# Interface variants of a minibinder against ribosomal protein uS5

The starting design was a 94-residue minibinder modelled against small ribosomal subunit protein uS5.

Target sequence: MEKYNREEFEEVIVDIGRVTKVVKGGRRFRFTALVVVGNRNGLVGFGYGKAKEVPDAMRKAIDDAFKNIIHVKIKGTTIPHDVEVKYNASRMLLRPASEGTGVIAGGSARPIIELAGIKDILTKSLGSNNSANVVRATIKALSLLKS

Starting binder sequence: MSEEERKREERRLVRKYMMMLAPVFQYDVEHSDINKVSAEVINGIVTIVFREQKGKKVEIKEEYRLNLDEFVELAKRKSAEERRLVREERYRRQ

Modelled complex:
Amino acid sequence: MEKYNREEFEEVIVDIGRVTKVVKGGRRFRFTALVVVGNRNGLVGFGYGKAKEVPDAMRKAIDDAFKNIIHVKIKGTTIPHDVEVKYNASRMLLRPASEGTGVIAGGSARPIIELAGIKDILTKSLGSNNSANVVRATIKALSLLKS
Amino acid sequence: MSEEERKREERRLVRKYMMMLAPVFQYDVEHSDINKVSAEVINGIVTIVFREQKGKKVEIKEEYRLNLDEFVELAKRKSAEERRLVREERYRRQ
Repeated sequence: MEKYNREEFEEVIVDIGRVTKVVKGGRRFRFTALVVVGNRNGLVGFGYGKAKEVPDAMRKAIDDAFKNIIHVKIKGTTIPHDVEVKYNASRMLLRPASEGTGVIAGGSARPIIELAGIKDILTKSLGSNNSANVVRATIKALSLLKS
Repeated sequence: MSEEERKREERRLVRKYMMMLAPVFQYDVEHSDINKVSAEVINGIVTIVFREQKGKKVEIKEEYRLNLDEFVELAKRKSAEERRLVREERYRRQ
């Protein structure tokens, strides 16, 4: 039984990629997809999919995202406190911001923050800008927020 | 319409047409050196980047910065072109 009503969630395709597998007789491709889902009300998830075709990779990534939803502690329009995390070569710093600041975030982090329902935040990505690492660092940081 | 409702509708629209473009991305990746495609929406502007990544080196092959209307028209045009190209390939293989 599906835990979440997916109609209440938005889905954003963050990245589509190709993985080449070298086999006898040539190259084989597998496709990857990174997807963020969220309800703009504290629930956000990230998913990864790999398949022989891009549409299948996208579907798998969406299904995966709904299995990995976290509950984000939001305070008003922002987050309750600073958080800094590392994930592989990426560092992500999150800081509360006053109403009206908006979401200050790089491209890979922004959909996660927006779909979580945060309206005002300051973020800084340090180190690697690899999309998967940035997304995972952002999710990890959001999961560490305490009310 | 509130700003948050507008942003939500924008993301739904972008998601819809990104799914329409999935076969296009597959075709491009199969017939070129492109191996990464990304997209984001910021203040009604859709940015789509087609890249070739070799280890640490990244080369941007194409970059589109489109308002939502332009994005929808690009998606429709590219999807029609992809369907035509795939049909041509199937005919040649028969």

The binder met the target mainly through its first helix and first strand. Along the helix, R15 formed a salt bridge with target E11, while M18, M19, A22 and F25 covered a nonpolar surface made of target I13, I16, V54, P55 and M58. Binder Q26, V29 and E30 gathered around target F31. On the strand, N35 and V37 paired with the target backbone at R18 and I16, and binder K36 and R51 (second strand) formed salt bridges with target D15.

All structures and binding effects described here were computed predictions, not measurements.

## The first helix

Swapped into the starting design, E4K boosted predicted binding. Neither side chain at this site, early in the helix, made a lasting target contact. Elsewhere, binder R11, A39 and E40 gained contacts with target E8, I13 and V12, respectively, while A22 lost target V54 and R51 lost its salt bridge. Lysine may have suited the target's acidic N-terminal region, although no direct contact explained the gain. The edit was carried forward.

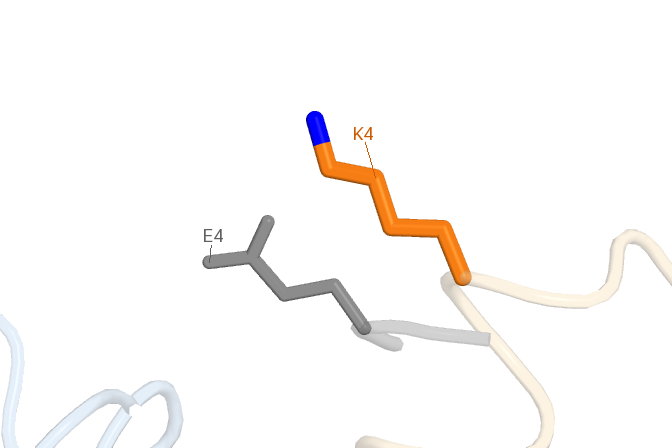
E4K, with the old binder laid onto the new pose, the old side chain gray and the new one orange; target residues, blue in other close-ups, were too distant to draw. The close-ups each come from a single predicted structure, whose polar contacts are dashed; some don't hold up in repeat predictions, and the text doesn't count them.

With E30I applied, predicted binding was greatly reduced. Glutamate had rested against target F31, whereas the mutant could not be placed reliably on the target. Isoleucine branches at its β-carbon, a shape that may have fitted poorly at this end of the helix. E30 was retained.

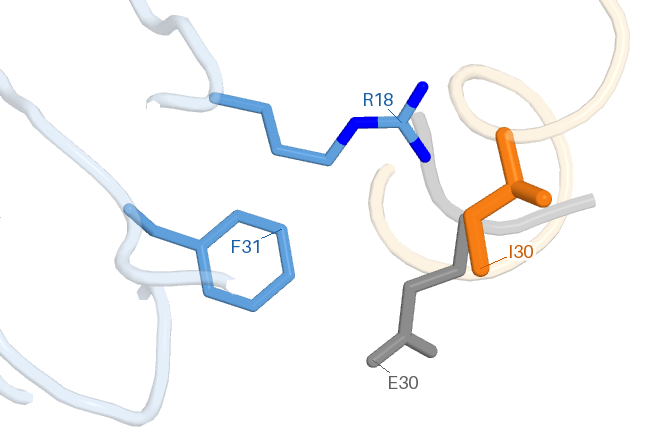
E30I laid onto the earlier design's pose, with target R18 and F31.

When R12D was introduced, the modelled complex was weaker. Arginine had formed a salt bridge with target E7; aspartate found no stable partner, and binder R8 also lost its contacts with target E7 and E8. A carboxylate was probably unwelcome beside these glutamates, and the edit was dropped.

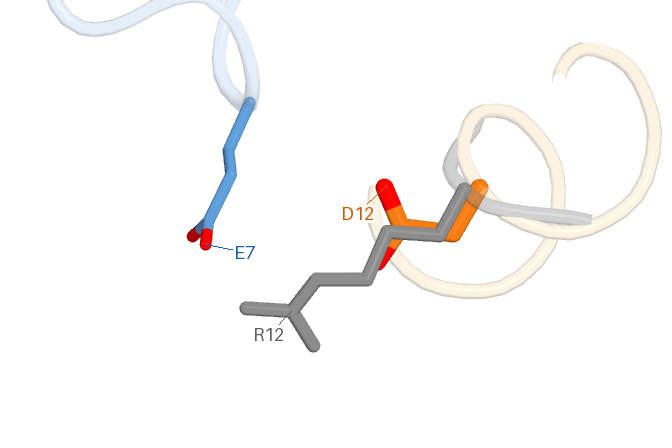
R12D, with target E7.

The A22F mutant was predicted to be a far worse binder. Alanine had sat against target P55 and M58, and no dependable binding arrangement emerged with phenylalanine. The likely reason was that a space suited to a methyl group could not hold an aromatic ring. A22 was kept.

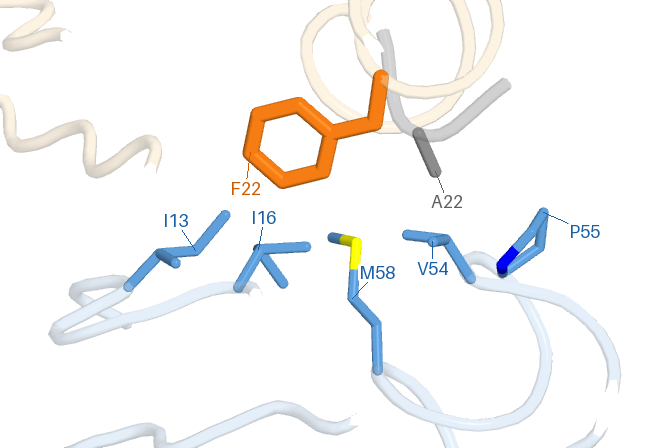
A22F laid onto the earlier design's pose, with target I13, I16, V54, P55 and M58.

Predicted affinity after M19R stood far below that of the best design so far. Methionine had lain across P55, M58 and R59 of a target helix, but the mutant's position on the target was uncertain. Arginine would plausibly have brought a charge onto a largely nonpolar patch, next to the like charge of target R59. The edit was discarded.

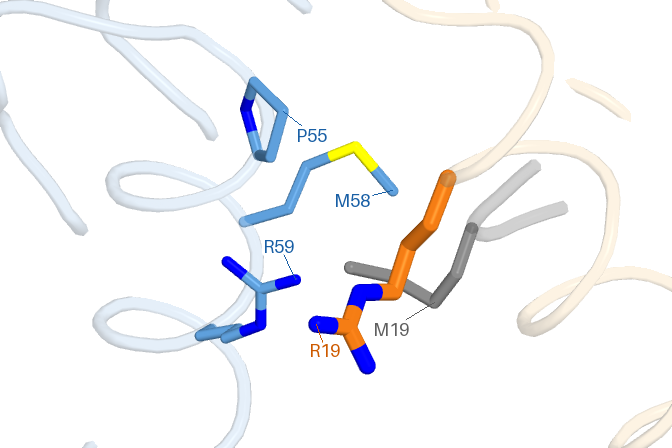
M19R laid onto the earlier design's pose, with target P55, M58 and R59.

## The first strand and polar contacts of the helix

Following A39V, the target was expected to be bound about as well as by the best design so far. Both alanine and valine touched target I13 and shared a backbone hydrogen bond with it. Such pairing needs no particular side chain, and the extra methyl groups apparently added little. Alanine stayed.

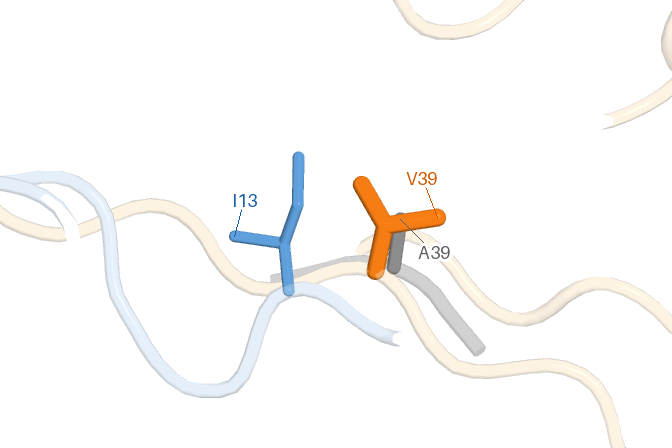
A39V, with target I13.

Placed in the best design so far, R11W impaired predicted binding. Arginine had hydrogen-bonded to the backbone of target E7, formed a salt bridge with E8 and lain against E8 and E10. Tryptophan kept only the E10 contact, and binder R8 lost its salt bridge with target E8. The bulky, rigid ring may have suited this acidic stretch poorly, and it was not adopted.

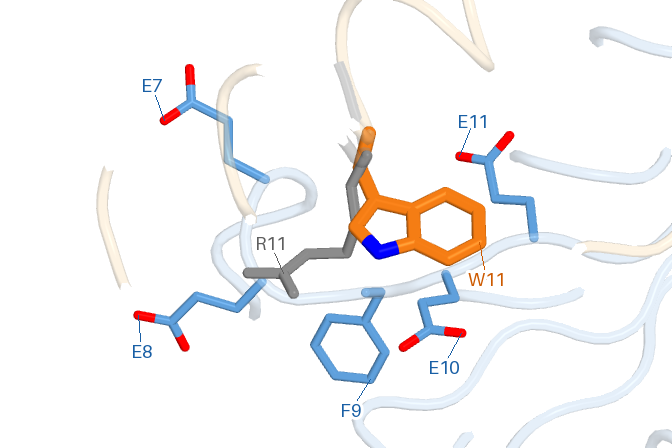
R11W, with target E7, E8, F9, E10 and E11.

With Q26S applied, computed binding fell sharply. Glutamine had fitted among target F31, E53 and V54 and hydrogen-bonded to the V54 backbone. The mutant gave no trustworthy model of the complex, presumably because serine was too short to fill the space or reach that backbone. Q26 was retained.

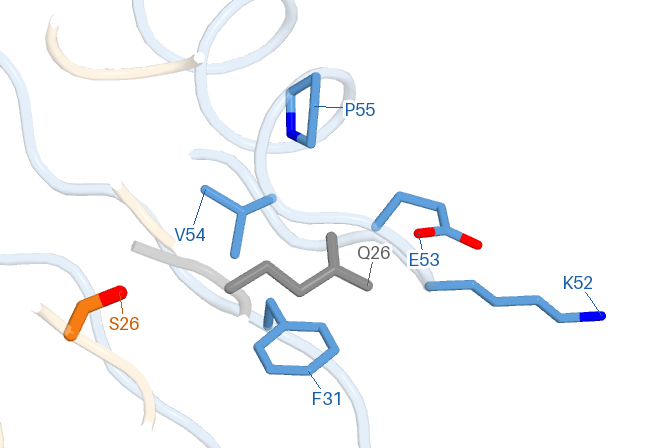
Q26S laid onto the earlier design's pose, with target F31, K52, E53, V54 and P55.

When V41F was introduced into the first strand, the predicted complex was tighter. The valine backbone had hydrogen-bonded to target R40, whereas phenylalanine only grazed target E10. These contacts did not account for the improvement. The mutant, carrying E4K and V41F, became the best design so far.

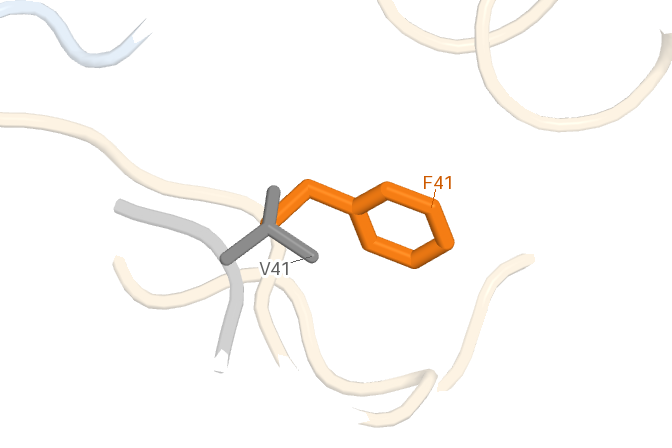
V41F, with no target residue close enough to draw.

## Helix positions facing the target's strands and N-terminal region

The V29M mutant was predicted to be a better binder. Near the end of the helix, methionine preserved valine's contacts with target R18 and F31 and its backbone hydrogen bond to R18, and also reached G17. Binder E30 gained contact with target F29, and the backbones of binder S32 and N35 gained hydrogen bonds to target R18, although V37 no longer lay against target I16. The longer, flexible side chain may have seated this end of the binder more snugly. V29M was carried forward.

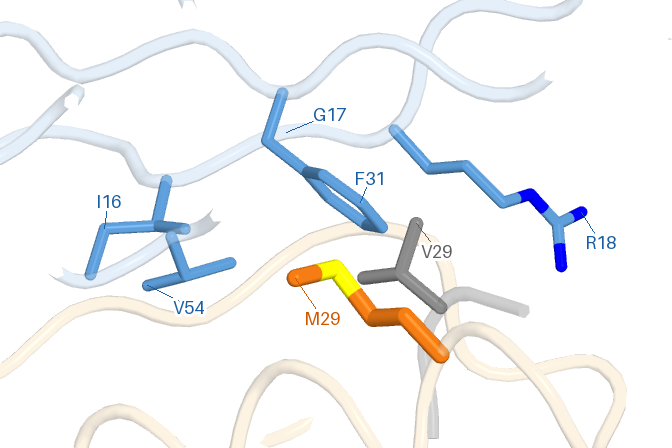
V29M, with target I16, G17, R18, F31 and V54.

Computed affinity after E30L stood about level with that of the best design so far. Leucine leaned on target F29 and F31 as glutamate had, while binder S32 lost its hydrogen bond to target R18 and N35 its packing there. The carboxylate thus seemed dispensable, consistent with shape being isoleucine's problem, although E30I had been tested in an earlier design. Glutamate stayed.

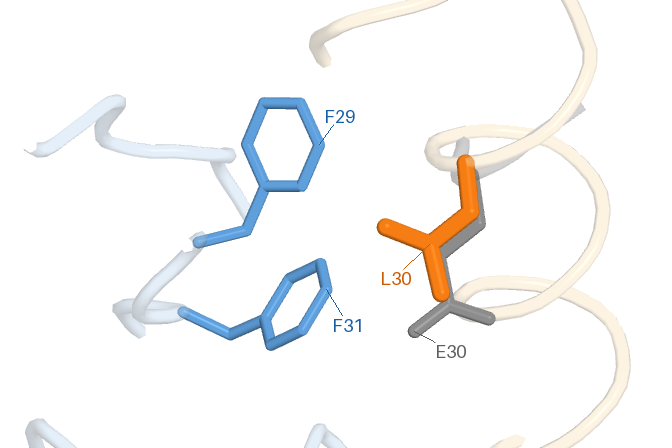
E30L, with target F29 and F31.

Following R11V, the target was predicted to be bound about as well as before. Arginine's hydrogen bond to target E7 and its contacts with E8 and E10 gave way to glancing contacts with E7, F9 and E10. Binder K7, however, gained a salt bridge with target E10, and A22 regained target V54. Valine may have allowed a compensation that tryptophan did not, though the two were tested in different backgrounds. The edit was not kept.

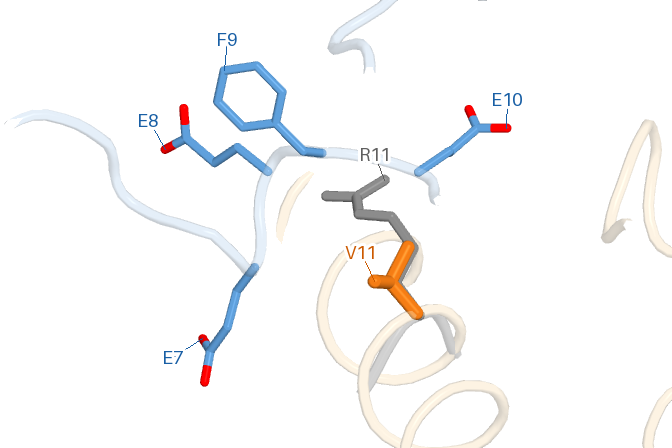
R11V, with target E7, E8, F9 and E10.

Swapped into the best design so far, M29Y severely impaired predicted binding. Tyrosine kept methionine's partners and added contact with target I16, including a hydrogen bond to its backbone. Binder A22 and V37 regained target V54 and I16, respectively, but F25 shifted from target I16 to V54, and E30 lost target F29 and F31. The ring probably disturbed its neighbours at a cost greater than the new contacts repaid. M29 was retained.

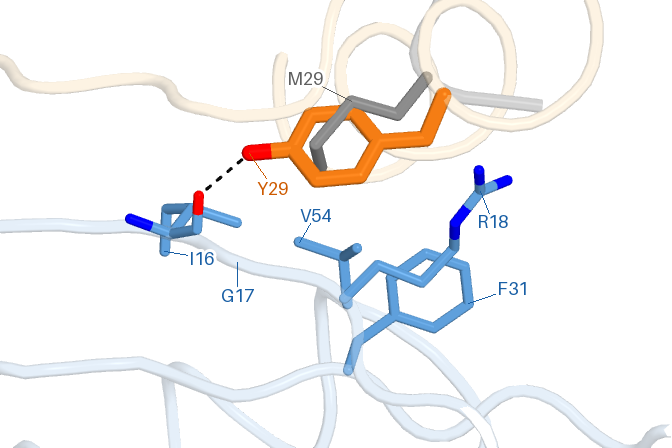
M29Y, with target I16, G17, R18, F31 and V54.

With M18Q applied, predicted binding was roughly maintained. Glutamine, similar in length to methionine, still lay against target I13. Binder R15 lost its salt bridge with target E11 and its hydrogen bond to the R6 backbone, and M19 lost target R59, while binder I42 reached target E114. The site appeared to tolerate a polar group, but methionine was kept.

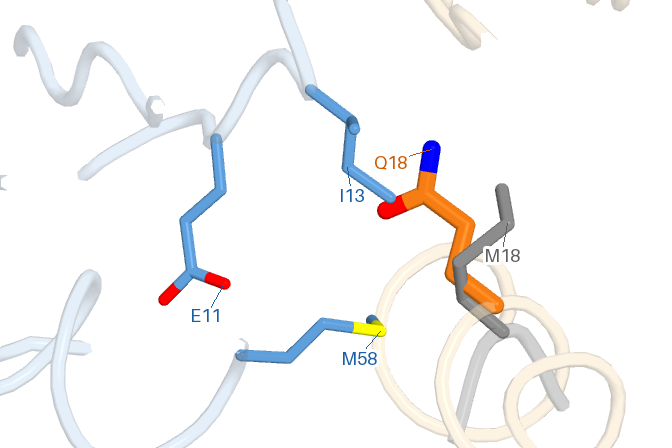
M18Q, with target E11, I13 and M58.

When E30K was introduced, the modelled complex was about as tight as before. Lysine met target F29 and F31 just as glutamate had. Tolerance of the reversed charge suggested that these rings engaged mainly the aliphatic stem of the side chain. The edit was not adopted.

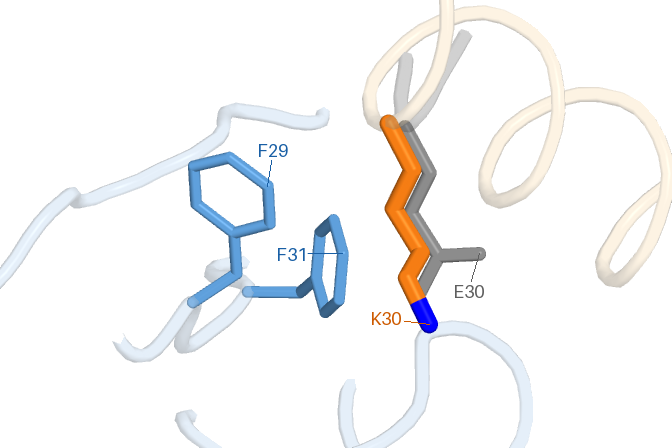
E30K, with target F29 and F31.

## The whole interface

The best design overall combined E4K, V29M and V41F, and ranked far above the start in predicted binding, with a confidently modelled interface.

Final binder sequence: MSEKERKREERRLVRKYMMMLAPVFQYDMEHSDINKVSAEFINGIVTIVFREQKGKKVEIKEEYRLNLDEFVELAKRKSAEERRLVREERYRRQ

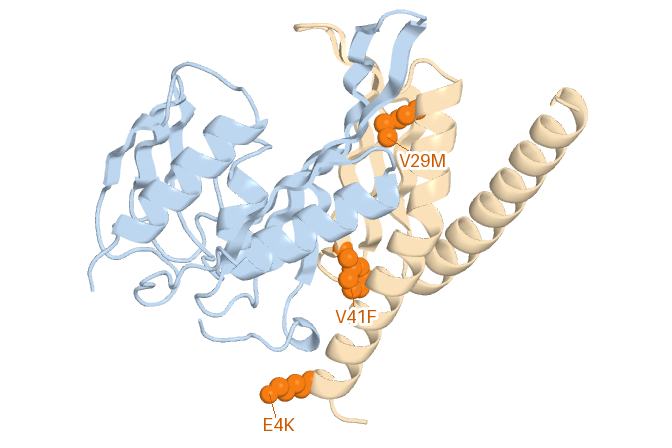
The final complex, with the target pale blue, the binder pale orange and side chains that differ from the start as orange spheres.

The predictions favored a closely fitted binder helix: a flexible nonpolar M19 and a small A22 against target P55 and M58, a Q26 long enough to reach the target V54 backbone, and methionine at 29 beside target G17, R18 and F31. Alongside it, binder N35, V37 and A39 paired with the target backbone. Near the target's acidic N-terminal region, basic residues were preferred to acidic ones at binder positions 4 and 12. Phenylalanine was favored at 41 without a clear structural reason.

There was latitude for valine at binder positions 11 and 39, glutamine at 18, and leucine or lysine at 30. The predictions argued against the aromatic rings tried at 11, 22 and 29, aspartate at 12, arginine at 19, a short side chain at 26, and β-branched isoleucine at 30.